# Reshaping a minibinder against a CheW-like protein

A phenylalanine sits just one residue from the end of this target's chain, its ring part of a binding site made of loops and strands. The target was a CheW-like domain-containing protein from unclassified Zetaproteobacteria, and its partner was a helical minibinder of 63 residues. All structures and binding effects described here came from computation, with nothing measured.

Target sequence: MPVDKLHAIQTAKDALLLKGPEYDEYMRVVLNGQTFLIAVKDVLSVLRPVPLTHVPMAPDHLMGVANIRGQVFCLIDPGKILRIPAKRKEATAASRYLLLRHPRVHLGVWAEEVLDLHRVESDVVIEDEGLPFEQGKLATRHGMLPVLRVSALFD

Starting binder: MKEEDFDKDFSNEDISEVFDKAVKDNLTEEELKEYVKKEYGENVEILLQAIEIFFLIRKIFFR

Backbone model:
Amino acid sequence: MPVDKLHAIQTAKDALLLKGPEYDEYMRVVLNGQTFLIAVKDVLSVLRPVPLTHVPMAPDHLMGVANIRGQVFCLIDPGKILRIPAKRKEATAASRYLLLRHPRVHLGVWAEEVLDLHRVESDVVIEDEGLPFEQGKLATRHGMLPVLRVSALFD
Amino acid sequence: MKEEDFDKDFSNEDISEVFDKAVKDNLTEEELKEYVKKEYGENVEILLQAIEIFFLIRKIFFR
Repeated sequence: MPVDKLHAIQTAKDALLLKGPEYDEYMRVVLNGQTFLIAVKDVLSVLRPVPLTHVPMAPDHLMGVANIRGQVFCLIDPGKILRIPAKRKEATAASRYLLLRHPRVHLGVWAEEVLDLHRVESDVVIEDEGLPFEQGKLATRHGMLPVLRVSALFD
Repeated sequence: MKEEDFDKDFSNEDISEVFDKAVKDNLTEEELKEYVKKEYGENVEILLQAIEIFFLIRKIFFR
């Protein structure tokens, strides 16, 4: 029936027109004095820091927990996990908690600053060299920057 | 009735008290969950989540 086929063709064209170019976005962030990229698909929210509840006998990099919109998130200082030698700095007006899509826990990380977004075409291949805390590097107008391996945080 | 007895958010102090109870009395995860249900009644999901995270942290970092 021509009308039915025409409608199906129009619907398929509309779906194609609604799709933009395939791009991956990365958030450029400062973690303990070093700059990383985090895939935006791994970021649930960016928040101003909120008060945390201390967890008894937890490791130092576990800053605490907080109820965030009905879910309890575990907040970490990523510096020790990332083997960054600098001491944790005091929070400033630029400080943020990044709530991350982690496979095992509601996880957030403390960031000194969220700088901007970096966009690459999805066909760009990031060579993952198997390093524990980075998925590889991307060229940006700010140089080669490591892409954070979110799944390795917390364990 | 305007009061929602069991829909309130739990404060950082409520969560801290639950953690302190677990340590003070050396409670298991199940014992702590039962304590919380008895002490705070229904609608304690926030406290149950906190308990699960507390014991997950201990499992990962101290075993």

At the outset, the binder's second helix lay along the target loop around T53 and P56, its fourth helix crossed target V72, and its tail reached that phenylalanine, F154. Each mutant was made from, and compared with, the best design so far: the incumbent. Substitutions always refer to the binder.

## F19Y/I60K

Binder F19 rested on target T53, V55, P56 and V65, while I60 in the tail touched target F154. Computed binding went up, and this mutant became the incumbent.

Y19 kept the same partners. K60 stayed against target F154, reached D155 and hydrogen-bonded to the backbone of both, while binder D9 gained a hydrogen bond to target N67. Lysine plausibly suited the acidic chain end, though neither substitution was tested alone.

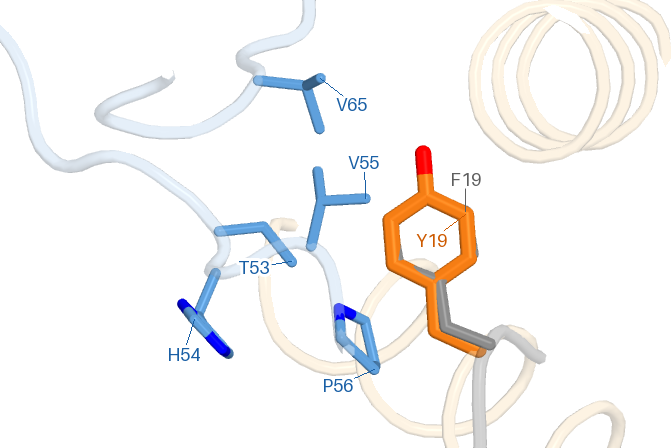
F19Y beside target T53, V55, P56 and V65, with the old side chain gray, the new one orange and target residues blue. Only one of the repeated predictions is pictured each time, with dashes for its possible hydrogen bonds; some don't hold up in repeat predictions, and the text doesn't count them.

## F61Y

The ring of binder F61 lay against target P59 and H61. Predicted affinity was essentially unchanged, so the incumbent stayed.

Tyrosine kept those contacts and added a hydrogen bond to target H61, but binder F10 lost a backbone hydrogen bond to target N67. The two may have canceled out.

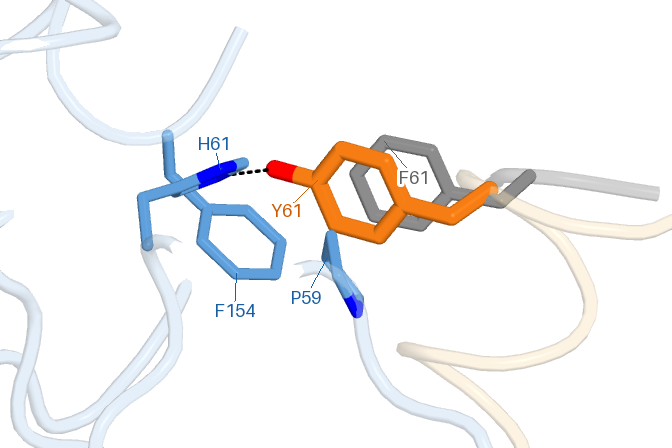
F61Y with target P59, H61 and F154.

## V23Y/I57V/F61Y

Binder V23 touched target P56, I57 touched target A58 and L62, and F61 sat on target P59 and H61. The triple mutant was predicted to bind more tightly and took over as incumbent.

Y23 spanned target P56 and M57, V57 met target V55 and A58, and Y61 moved to target F154. Binder I53 gained target V65 and C74, and F62 gained target L62, although L56 lost its contacts. Since F61Y alone had been neutral, the gain probably required at least one of the other substitutions.

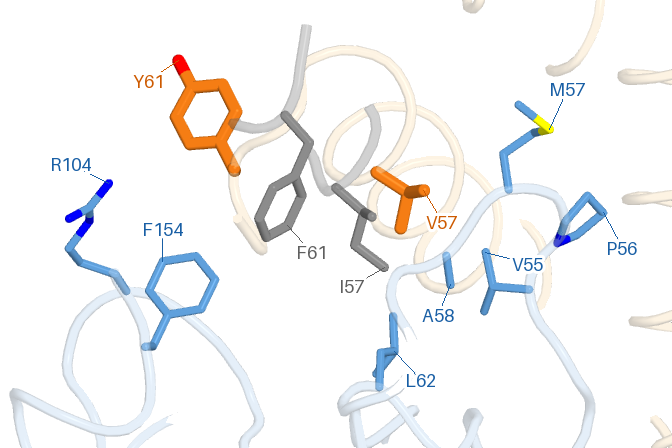
I57V and F61Y among target V55, A58, L62 and F154.

## Y23V/I53Q

Binder Y23 covered target P56 and M57, and I53 nestled against target V65, V72 and C74. Computed binding went down sharply.

The binder shifted position. V23 still reached the same residues, but Q53 left target V65 and C74, touching V72 and H106. A polar amide was probably a poor match for that hydrophobic patch, though the lost ring may also have mattered.

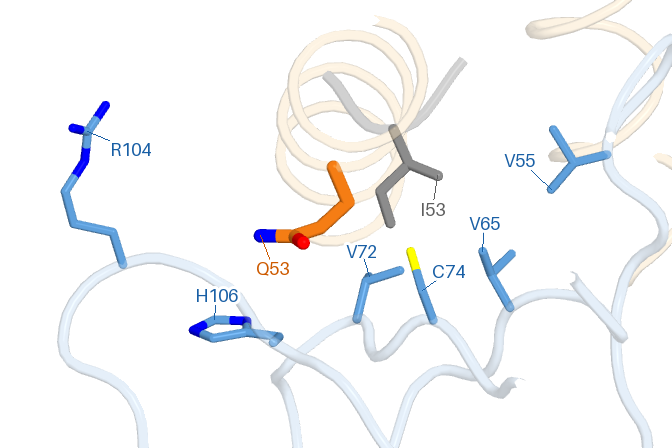
I53Q near target V65, V72, C74 and H106.

## V57A/Y61H

Binder V57 contacted target V55 and A58, while Y61 leaned on target F154. This pair was expected to hurt binding.

A57 retained only target A58. H61 stayed on target F154 and formed a backbone-to-backbone hydrogen bond with D155, while binder F62 traded target P59 for H61. Alanine may have been too short to cover the target's V55.

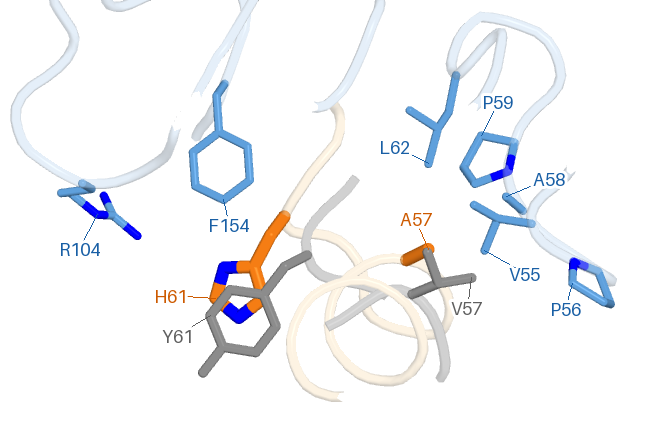
V57A and Y61H with target V55, A58, P59 and F154.

## L48Q

Binder L48, in the fourth helix, had no lasting contact with the target. Predicted affinity fell.

Glutamine made none either, so the contacts offered no explanation. The leucine may have supported the binder's own fold.

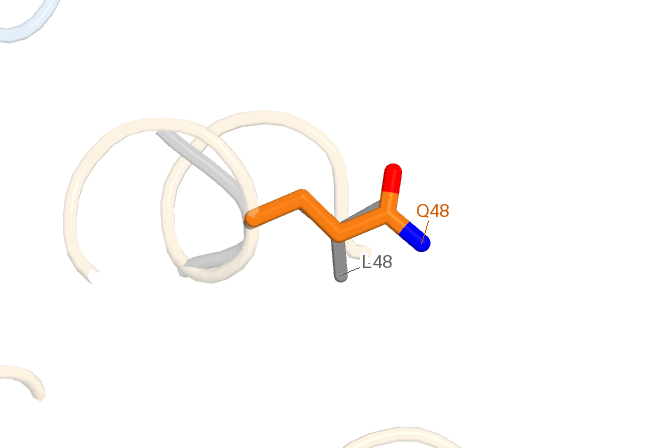
L48Q, with no target residue near enough to draw.

## Y19V/I53F/F62Y

These substitutions replaced binder Y19, on target T53, V55, P56 and V65; I53, on target V65, V72 and C74; and F62, on target P59, L62, C74 and F154. The mutant was expected to be a much weaker binder.

No reliable placement on the target emerged. Shrinking one hydrophobic contact while enlarging others may have spoiled the fit, but the effects could not be separated.

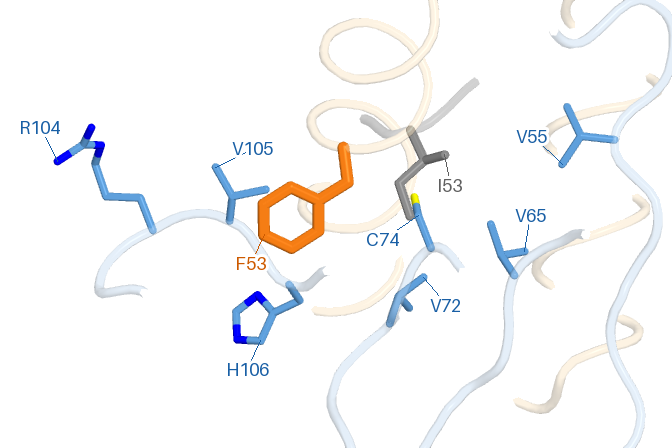
I53F with target V55, V65, V72 and C74.

## I53M/F62P

Binder I53 and F62 both touched target C74, the former also reaching V65 and V72, the latter P59, L62 and F154. Computed binding went down.

M53 settled on target F73 and C74, and P62 made no persistent contact. Proline's small ring probably could not cover the surface that phenylalanine had, and methionine did not reproduce the isoleucine's packing.

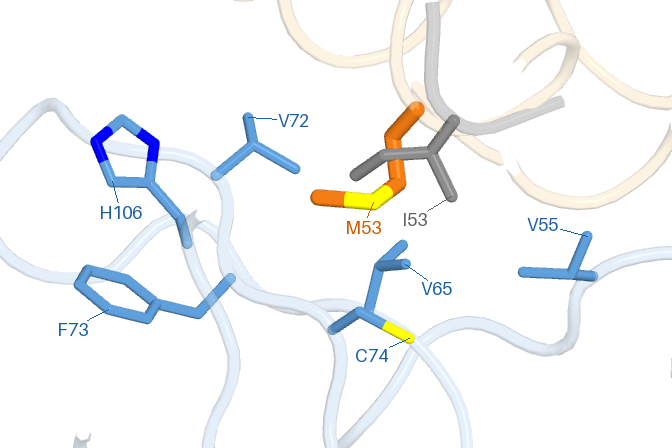
I53M beside target V65, V72, F73 and C74.

## Q49Y/I53V

Binder Q49 hydrogen-bonded to the backbone of target G70 and V72, and I53 lay on target V65, V72 and C74. The mutant was predicted to bind more weakly.

Y49 touched target V72 and H106, bonding to the H106 backbone instead. V53 kept only target C74. Either the lost amide bonds or the shorter hydrophobic reach could have been responsible.

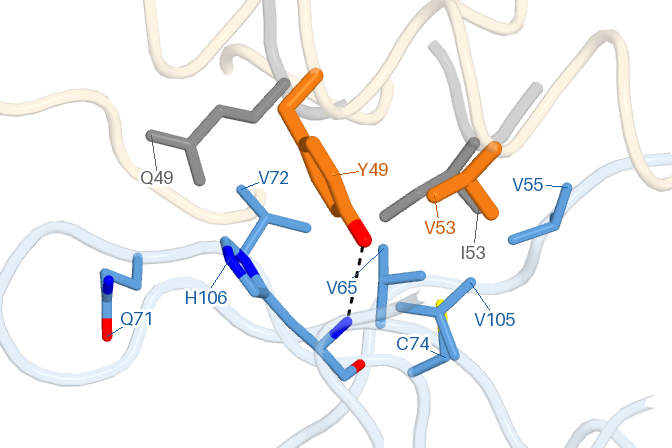
Q49Y and I53V near target V65, V72, C74 and H106.

## D20E

Binder D20, in the second helix, did not consistently touch the target. Predicted affinity held about level, and the incumbent remained.

E20 also stayed clear. Keeping the charge while lengthening a side chain outside the interface apparently mattered little.

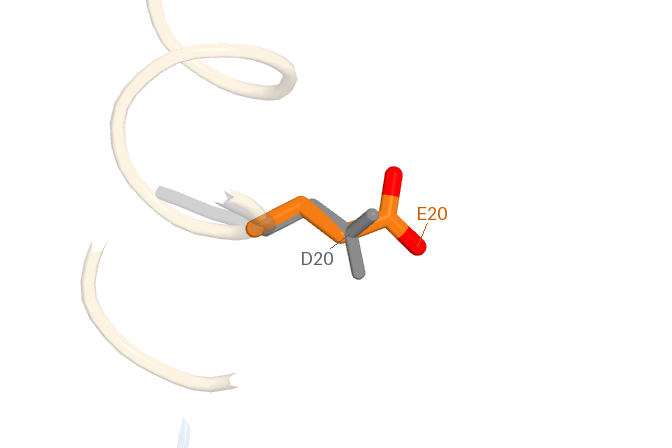
D20E, shown without target residues because none lies close enough.

## Y19F/Q49H/F62M

Binder Y19 lay on target T53, V55, P56 and V65, Q49 bonded to the backbone of target G70 and V72, and F62 filled the space by target P59, L62, C74 and F154. Predicted affinity fell steeply.

The complex could not be modelled with confidence. Phenylalanine at 19 had made the same contacts as tyrosine in the starting design, so suspicion fell more on the other substitutions.

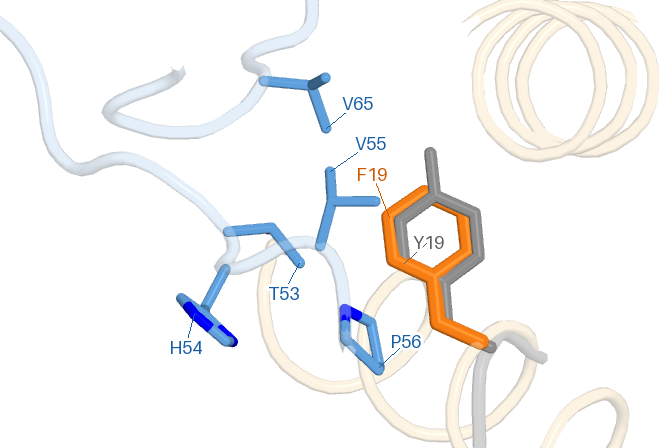
Y19F with target T53, V55, P56 and V65.

## I15V/Q49N

Binder I15 touched target T53, and Q49 reached the backbone of target G70 and V72. Shortening both was expected to hurt badly.

The binder moved on the target. V15 kept its contact, and N49 still touched target V72, but without the hydrogen bonds. Binder N12 also lost bonds to target P51 and T53. Asparagine offered the same amide as glutamine, probably on too short a stalk.

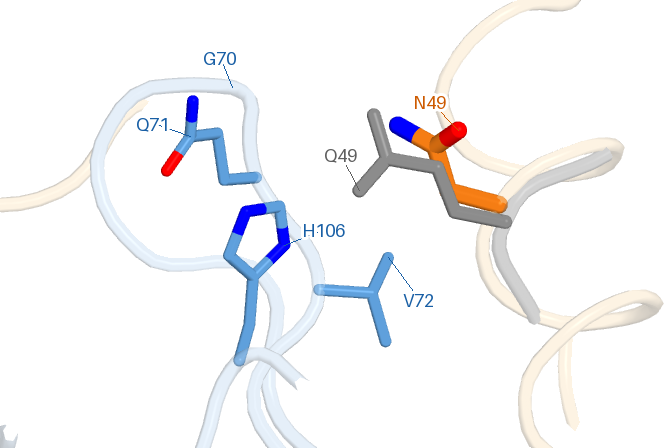
Q49N beside target G70, Q71, V72 and H106.

## I15L/Y61F/F62Y

Binder I15 met target T53, Y61 met target F154, and F62 sat among target P59, L62, C74 and F154. Computed binding went down by a wide margin.

L15 remained on target T53, but the tail rearranged. F61 turned to target P59 and H61, while Y62 went to target M57 and bonded to its backbone. The added hydroxyl may have been unwelcome in the hydrophobic spot that F62 had occupied.

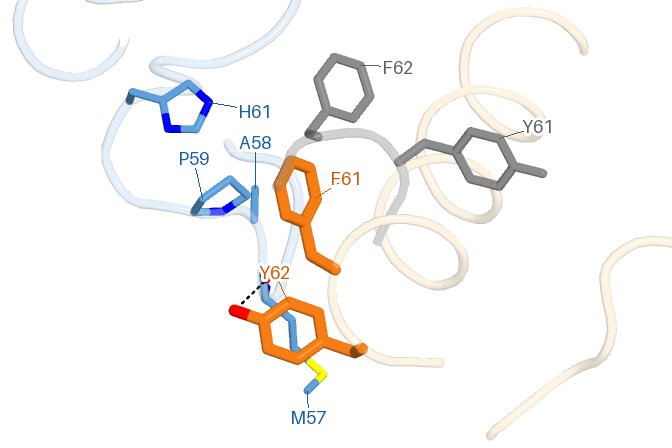
F62Y and Y61F near target M57, A58, P59 and H61, with the old binder overlaid on the new pose.

## Q49H/F54V

Binder Q49 held the backbone of target G70 and V72, and F54 touched target P56. This was expected to be a far weaker binder.

As with the earlier Q49H mutant, no trustworthy pose was found. Histidine may have been unable to mimic glutamine's backbone bonds, though removing the ring at 54 could have contributed.

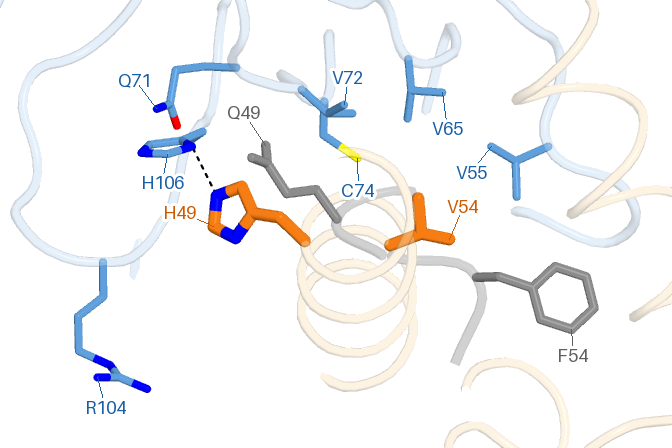
Q49H and F54V with target V55, V65, Q71 and V72.

## N12S/Y23H/V57I

Binder N12 hydrogen-bonded to target P51 and T53, Y23 covered target P56 and M57, and V57 touched target V55 and A58. Predicted affinity dropped a long way.

In a shifted pose, S12 kept only its backbone bond to target T53. H23 retained its partners and I57 added target L62, but binder I53 lost target V65 and C74. Serine's short reach and renewed bulk at 57 were both plausible causes.

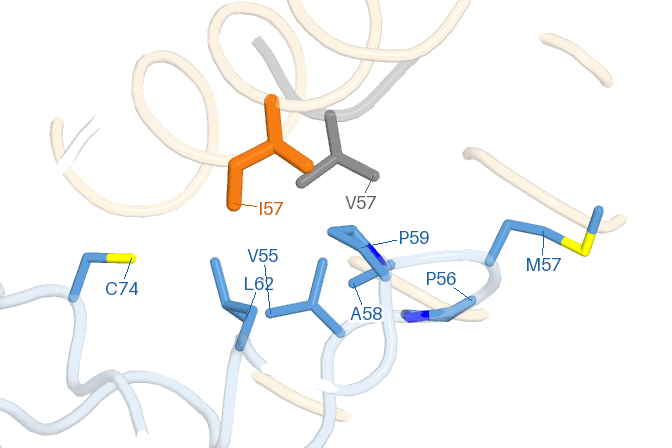
V57I among target V55, A58, L62 and C74.

## Y61F/F62L

Binder Y61 and F62 shared target F154, with F62 also reaching P59, L62 and C74. The mutant was predicted to bind much more weakly.

F61 spread over target P59, H61 and F154, whereas L62 touched only target M57. Leucine did not take the phenylalanine's place, suggesting that hydrophobicity alone was not enough.

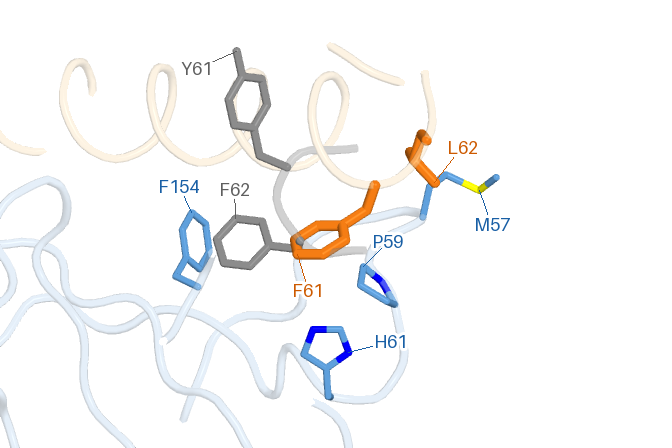
F62L and Y61F near target M57, P59, H61 and F154, with the old binder superimposed on the new pose.

## I15M/F62L

Binder I15 rested on target T53, and F62 on target P59, L62, C74 and F154. Computed binding went down heavily.

M15 preserved its contact, but the new leucine found no stable partner. With Y61 retained this time, the missing ring at 62 looked the likelier cause.

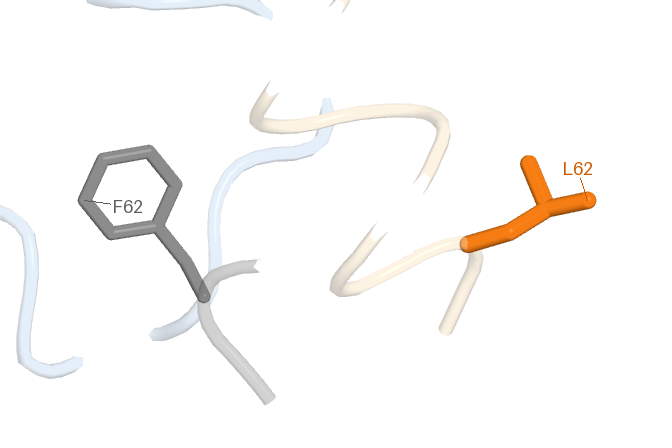
F62L, with the old binder laid over the new pose and no target residue close enough to show.

## I46V/Y61F/F62L

Binder I46 touched target N67 and G70, Y61 touched target F154, and F62 lay against target P59, L62, C74 and F154. The combination was expected to be a weaker binder.

V46 kept its partners, F61 covered target P59, H61 and F154, and the leucine at 62 again went unengaged. The loss was milder than with Y61F/F62L alone, hinting that I46V softened it, though its contacts did not show how.

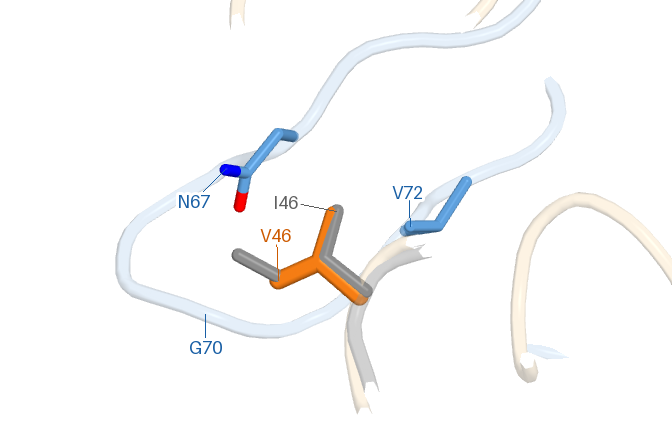
I46V beside target N67, G70 and V72.

## L32A

Binder L32, in the third helix, had no regular contact with the target. Predicted affinity rose, making this mutant the incumbent.

A32 was likewise out of contact, so the gain had no direct explanation. A subtle change in how the binder's helices packed was one possibility.

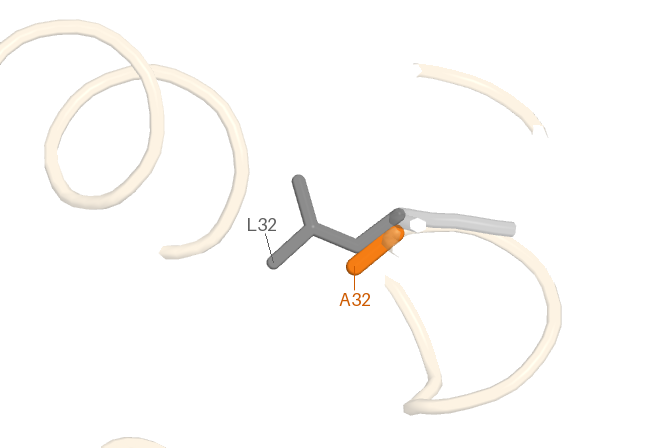
L32A, too far from the target for any of its residues to appear.

## What this target wants

The best design carried F19Y/V23Y/L32A/I57V/I60K/F61Y and was predicted, with a confident interface, to bind far more tightly than the start.

Final binder: MKEEDFDKDFSNEDISEVYDKAYKDNLTEEEAKEYVKKEYGENVEILLQAIEIFFLVRKKYFR

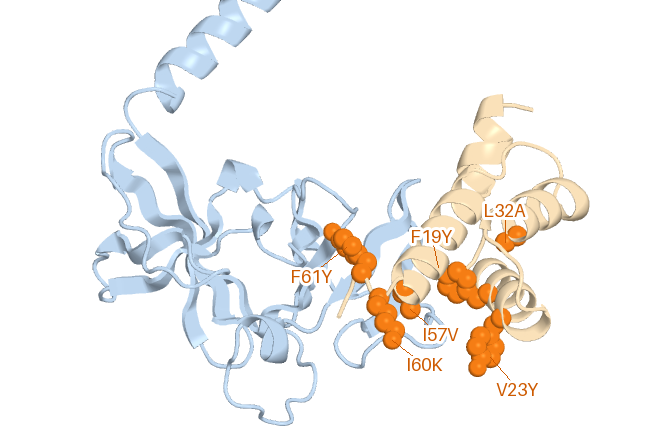
The final complex, with the target pale blue, the binder pale orange and side chains that differ from the start as orange spheres.

The predictions favored a hydrophobic core with well-placed polar anchors. On the binder, that meant tyrosines at 19 and 23 over the target loop around P56, isoleucine at 53 on target V65, V72 and C74, valine at 57 against target V55 and A58, and phenylalanine at 62 among target P59, L62, C74 and F154. Binder I15, I46 and F54 added further packing.

The favored anchors were binder N12, bonding to target P51 and T53, and Q49, reaching the backbone of target V72. In the final model, binder D9 also bonded to target N67, and Y61 to target R104 and the F154 backbone, while K60 no longer made steady contact.

The predictions argued most consistently against replacing binder Q49, I53 or F62, even with close relatives, although those substitutions always came with others. Positions outside the interface also deserved care: alanine at 32 was favored, while glutamine at 48 was not.